# A nanobody interface with a bacterial PIN domain protein

The starting design was a 113-residue nanobody modelled against a largely helical face of a bacterial PIN domain protein. All structures and binding effects described here were computed, and none were measured.

Target sequence: MYLIDTNIFLEVLLDQERSAECQELLETLQDREVLFYVSSFTIHSIEVILERNELYEPLVDFLYDIHKTKGLKRFDTDTLEEMEAIKLAQKSSLDCDDAIQYYICKTYNFKIVSFDNHFDSTDVERIEPKDVFTPPAPFSSC

Starting nanobody: QVQLQESGGGLVQAGGSLRLSCAASGNILSYPLMGWYRQAPGKEREFVAAISLTGKTNYADSVKGRFTISRDNAKNTVYLQMNSLKPEDTAVYYCASGRGRYWGQGTQVTVSS

Numbering is sequential along each chain and follows no antibody scheme. Residues belong to the binder unless marked as the target's.

The first binding loop, CDR1, set Ile28, Leu29 and Pro32 against a hydrophobic patch formed by target Val12, Leu13, Leu26, Pro58 and Phe62, joined by Leu53 from CDR2. In CDR3, Arg99 and Arg101 paired with target Asp15 and Glu27, respectively. Framework residues Asn73, Ala74 and Asn76 met the target helix bearing Glu57, Pro58 and Asp61.

## The hydrophobic patch and target Asp15

The first variant, Leu29→His + Tyr31→Phe, changed a leucine lying in the patch and a tyrosine that grazed target Gln23. It was predicted to lower affinity relative to the start, which remained the reference (the best design so far). No reliable pose emerged, though polar histidine may suit the patch poorly.

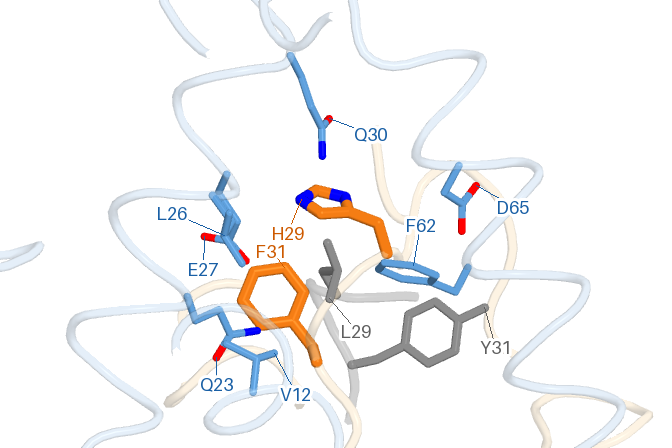
Leu29→His + Tyr31→Phe overlaid on the earlier pose near target Val12, Gln23 and Phe62, with old side chains gray, new ones orange and target residues blue. Dashes in these pictures mark polar contacts in a single prediction; the text follows the consensus of the predictions, so the two can differ.

Leu53→Ile + Arg99→Leu altered a contact with target Leu13 and Pro58 and the salt bridge to target Asp15. With these swapped in, the nanobody ended up a weaker predicted binder. Its placement was uncertain, so the lost charge pair was only a possible cause.

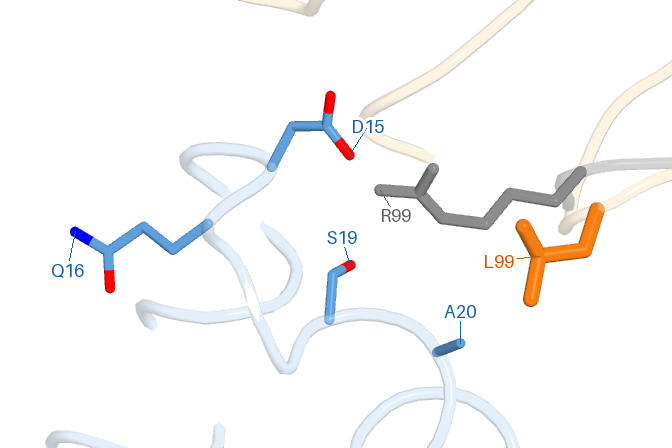
Arg99→Leu overlaid on the earlier pose near target Asp15, Gln16 and Ser19.

Ser52→Arg + Thr54→Ile replaced two CDR2 residues that hardly reached the target, the serine near its Asp15 and the threonine near its Leu14 and Leu55. With this pair, the binder was expected to bind far more avidly, and it became the reference. Arg52 formed a salt bridge with target Asp15 while Ile54 stayed peripheral, suggesting a charge effect, although neither swap was tested alone.

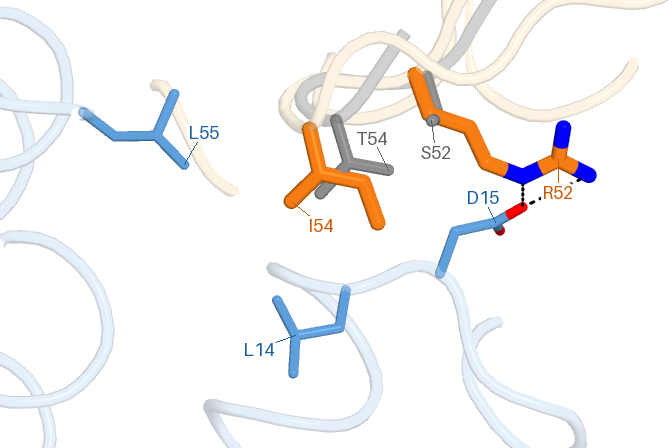
Ser52→Arg + Thr54→Ile with target Leu14, Asp15 and Leu55.

## CDR1 and the acidic rim

Asn27→Leu + Leu33→Lys changed residues resting on target Asp65 and Asp15, respectively. The model indicated a weaker interface. Both contacts persisted, Leu27 reached target Gln30 and Arg99 gained hydrogen bonds. However, Leu29 left target Leu26 and Asn76 lost its bond to target Asp61, which may have outweighed those gains.

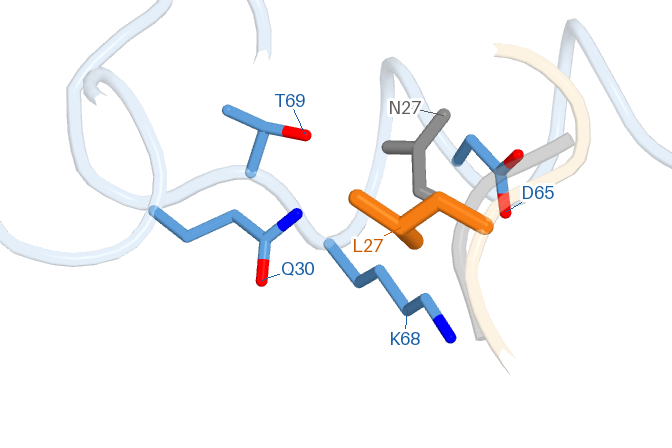
Asn27→Leu with target Gln30, Asp65 and Lys68.

Ser30→Phe + Leu33→Thr replaced a serine hydrogen-bonded to target Gln23 and Glu27, along with the leucine on target Asp15. The pair was judged about neutral for predicted binding and was not adopted. Phe30 lay against target Gln23, Leu26 and Glu27, and Thr33 hydrogen-bonded to target Asp15. The new contacts plausibly balanced the loss of the serine's bonds and some packing elsewhere.

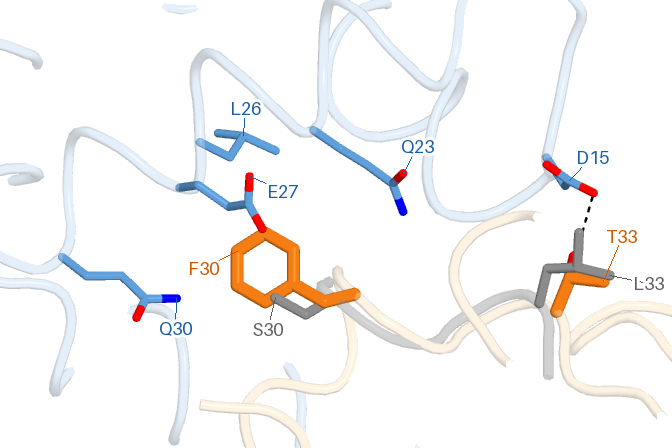
Ser30→Phe + Leu33→Thr with target Asp15, Gln23, Leu26 and Glu27.

Ile54→Tyr + Tyr102→Lys changed the isoleucine skirting target Leu14 and Leu55 and a tyrosine that leaned on and hydrogen-bonded to target Glu27. Upon these swaps, the complex was predicted to form far less readily. No dependable pose was found. Lysine may have been a poor substitute for the ring despite its complementary charge, or Tyr54 may have been too bulky.

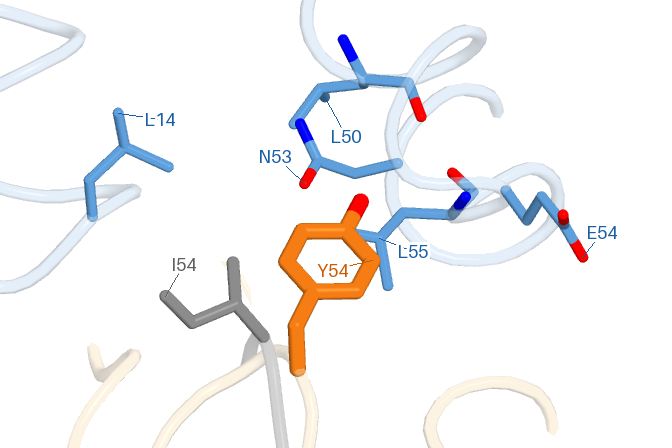
Ile54→Tyr overlaid on the earlier pose near target Leu14, Asn53 and Leu55.

Ile28→Phe + Arg52→Ile altered the packing against target Pro58, Asp61 and Phe62 and a salt bridge to target Asp15. The variant was classed as strongly affinity-lowering in the predictions. Phe28 sat against target Phe62 and Asp65, Ile52 touched target Leu14 and Asp15, and Leu29 slipped off target Val12 and Leu13. Either the missing charge pair or the disturbed CDR1 packing could have been responsible.

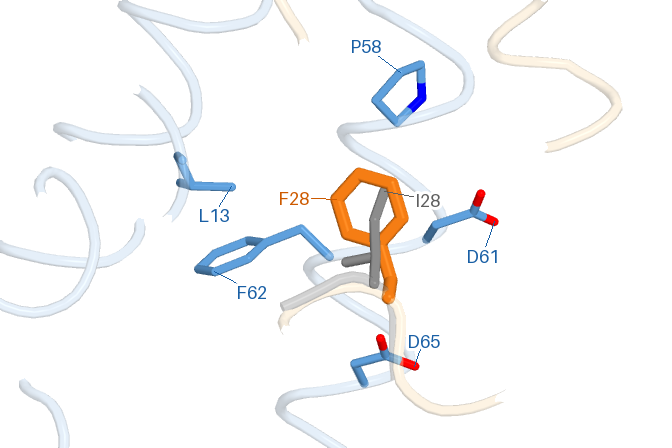
Ile28→Phe with target Pro58, Asp61, Phe62 and Asp65.

Ser30→Ala + Tyr31→Phe removed hydroxyls from the serine bonded to target Glu27 and the tyrosine near target Gln23. Swapping them in left a weaker binder in the model. Ala30 kept its backbone bond to target Gln23, but the bond to target Glu27 disappeared, as did that from Asn76 to target Asp61. Alanine probably offered too little packing in return.

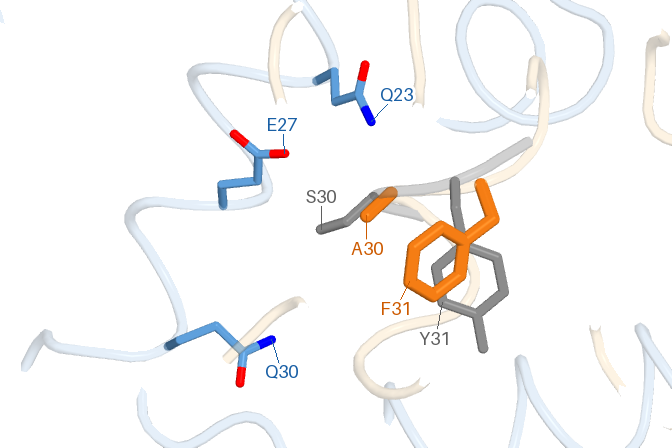
Ser30→Ala + Tyr31→Phe with target Gln23, Glu27 and Gln30.

Leu33→Tyr + Arg101→Gln changed the leucine on target Asp15 and the arginine paired with target Glu27. With both, the binder seemed likely to bind far less avidly in the model. It could not be placed reliably, leaving crowding at position 33 and the lost charge as tentative explanations.

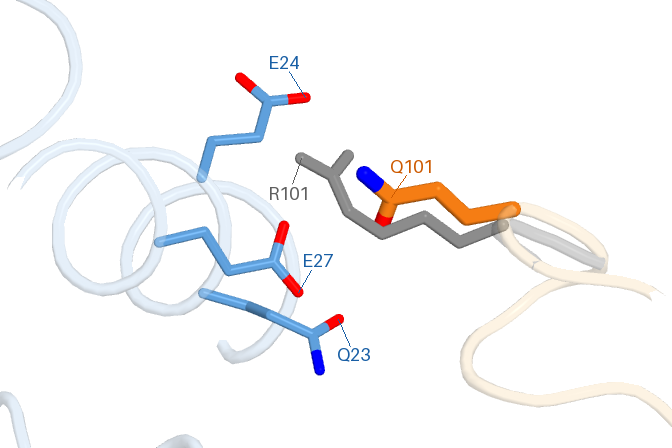
Arg101→Gln overlaid on the earlier pose near target Gln23, Glu24 and Glu27.

## The nonpolar contacts of CDR1 and CDR2

Ile28→Phe + Pro32→Val replaced the isoleucine on target Pro58, Asp61 and Phe62 and the proline on target Val12 and Leu13. The model indicated a much stronger interface, and this variant became the reference. Both new residues kept those contacts, Leu29 gained a backbone hydrogen bond to target Asp65, and Ile54 settled against target Leu14 and Asn53. Since Phe28 had fared badly alongside Ile52, the partner swap mattered; removing proline may have let the loop accommodate the ring.

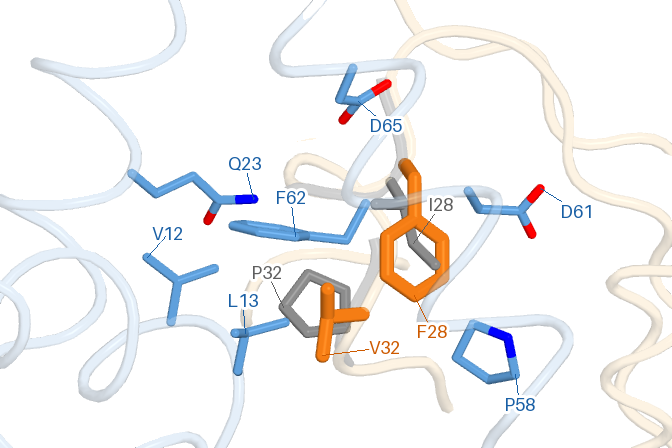
Ile28→Phe + Pro32→Val with target Val12, Leu13, Pro58 and Phe62.

Leu33→Phe + Ile54→Ser changed the contact with target Asp15 and the isoleucine now seated on target Leu14, Asn53 and Leu55. The pair was judged a large loss for predicted binding. Phe33 still met target Asp15, but Ser54 made no lasting contact, pointing to lost nonpolar packing.

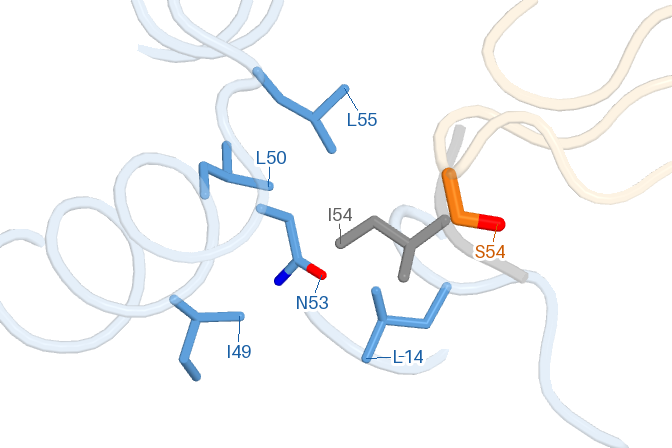
Ile54→Ser with target Leu14, Asn53 and Leu55.

Phe28→His + Leu29→Tyr replaced residues that together covered target Leu13, Pro58, Asp61 and Phe62. Upon this change, the complex was expected to form far less readily. His28 hydrogen-bonded to target Asp65, and Tyr29 to target Gln30 and the target Leu26 backbone, but neither covered target Phe62. Polar bonds apparently could not replace the hydrophobic packing.

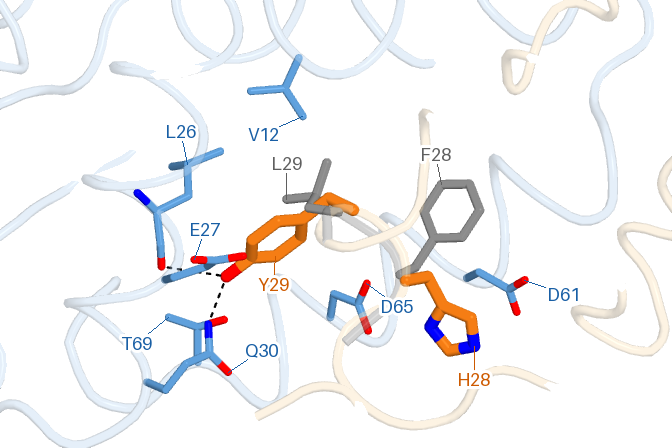
Phe28→His + Leu29→Tyr with target Leu26, Gln30, Asp61 and Asp65.

Asn27→Asp + Leu53→Pro altered an asparagine bonded to target Gln30 and a leucine lying on target Leu55 and Pro58. The variant was predicted to be strongly affinity-lowering and gave no trustworthy pose. Asp27 may have been repelled by target Asp65, or proline may have distorted CDR2.

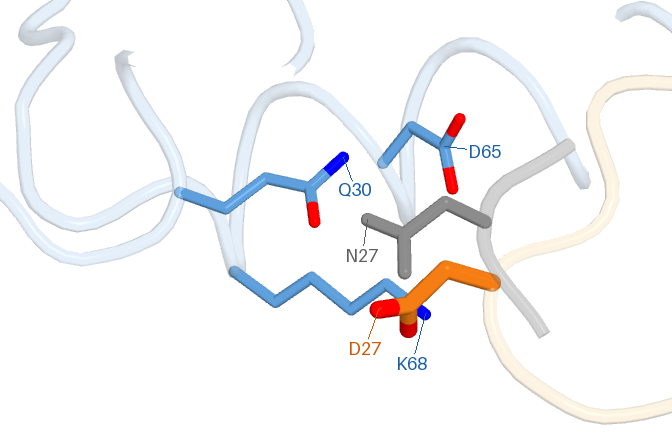
Asn27→Asp overlaid on the earlier pose near target Gln30, Asp65 and Lys68.

## The target's Glu27 helix and neighboring surfaces

Ser30→Asp + Leu53→Met changed the serine bonded to target Gln23 and Glu27 and the leucine on target Leu55 and Pro58. Once these were swapped in, the nanobody ended up a far weaker predicted binder. Its contacts could not be assigned with confidence, though repulsion between Asp30 and target Glu27 was plausible.

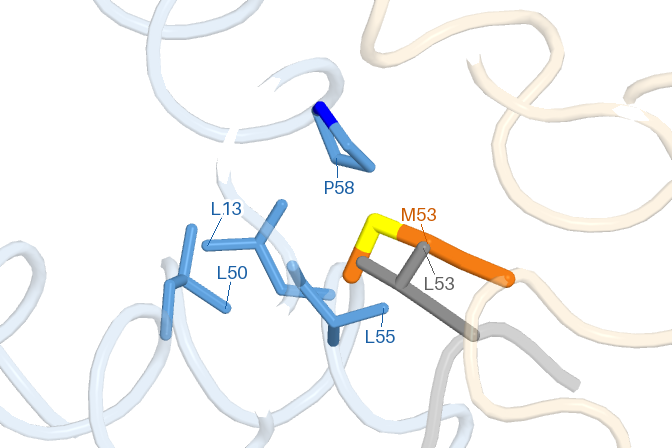
Leu53→Met with target Leu13, Leu50, Leu55 and Pro58.

Gly98→Ala + Tyr102→Asp replaced a glycine that brushed target Gln23 and the tyrosine bonded to target Glu27. With these swaps, the binder was expected to bind less avidly. Ala98 remained marginal, whereas Asp102 put a negative charge beside target Glu27, the likelier source of the decline.

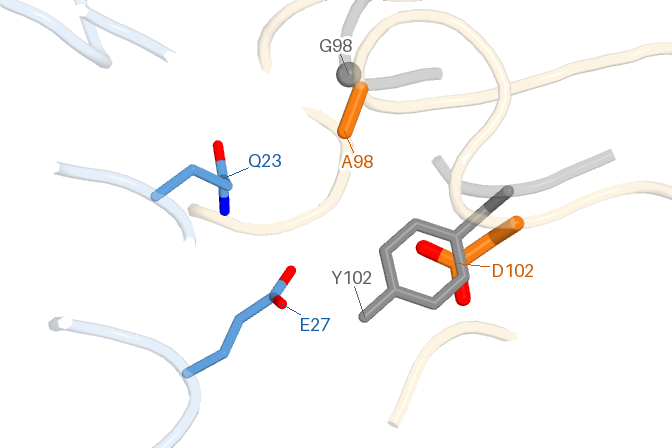
Gly98→Ala + Tyr102→Asp with target Gln23 and Glu27.

Val32→Thr + Ile54→Asn changed the valine on target Val12 and Leu13 and the isoleucine on target Leu14, Asn53 and Leu55. The model indicated a much weaker interface. Thr32 retained only target Leu13, Asn54 scarcely reached target Leu55, and Phe28 shifted off target Pro58 and Asp61. The polar replacements probably matched these largely hydrophobic surfaces poorly.

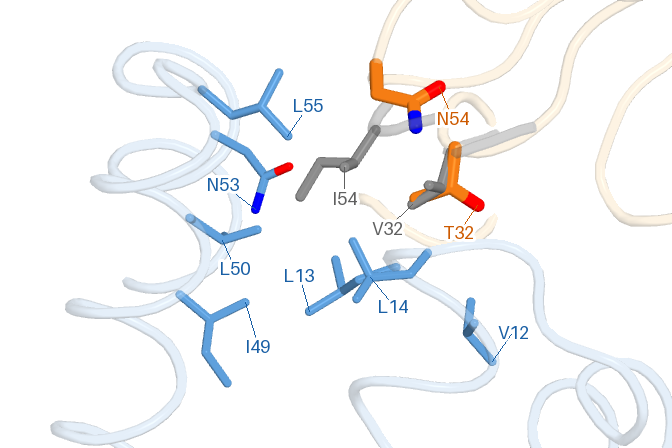
Val32→Thr + Ile54→Asn with target Val12, Leu13, Leu14 and Leu55.

Ser30→Phe + Leu33→Thr recurred on the reference carrying Phe28 and Val32, again replacing the serine bonded to target Gln23 and Glu27 and the leucine on target Asp15. It was judged a gain for predicted binding and was kept. Phe30 now spanned target Gln23, Leu26, Glu27 and Gln30, Thr33 rested on target Asp15, and Arg99 bonded to the backbone of target Asp15 and Gln16. The altered CDR1 may have seated the ring better than when this pair was neutral.

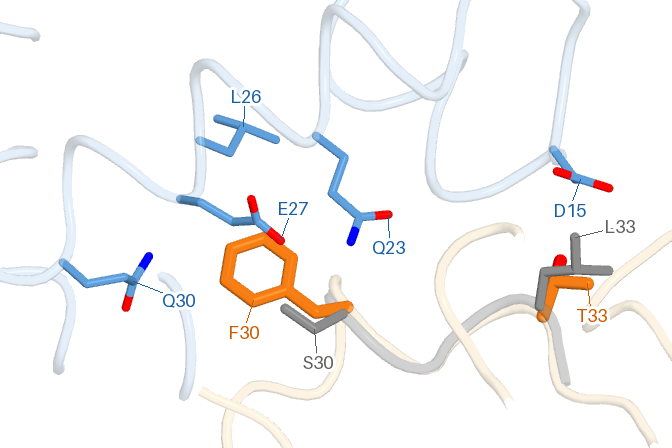
Ser30→Phe + Leu33→Thr with target Asp15, Gln23, Leu26, Glu27 and Gln30.

## The whole interface

The best design carried Ile28→Phe + Ser30→Phe + Pro32→Val + Leu33→Thr + Ser52→Arg + Thr54→Ile. It had a confidently modelled interface and was predicted to bind far better than the start.

Final nanobody: QVQLQESGGGLVQAGGSLRLSCAASGNFLFYVTMGWYRQAPGKEREFVAAIRLIGKTNYADSVKGRFTISRDNAKNTVYLQMNSLKPEDTAVYYCASGRGRYWGQGTQVTVSS

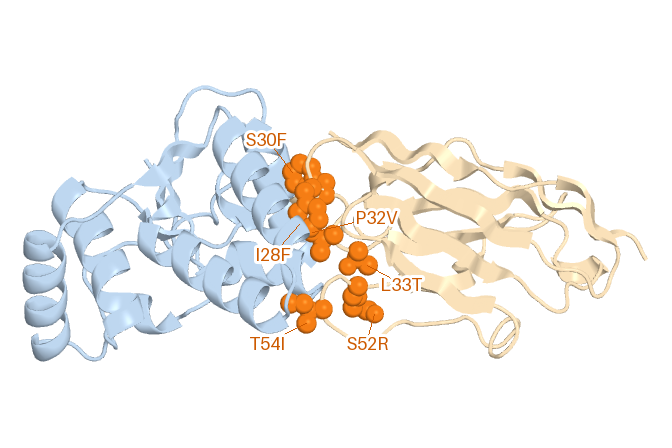
The final complex, with the target pale blue, the binder pale orange and side chains that differ from the start as orange spheres.

The predictions favored a hydrophobic center: Phe28, Leu29 and Val32 over target Leu13, Pro58 and Phe62, extended by Leu53 and Ile54 toward target Leu14 and Leu55. With that center in place, they also favored an aromatic ring at position 30 together with a small threonine at 33. At the acidic rim, they favored Arg52 and Arg99 against target Asp15, Arg101 against target Glu24 and Glu27, and a hydrogen-bonding Tyr102.

Because swaps always came in pairs, preferences at single positions remained inferences. Within that limit, the predictions argued against polar side chains at 28, 29, 32 and 54, large rings at 33, acidic residues at 27, 30 and 102, and removal of any of the three interface arginines.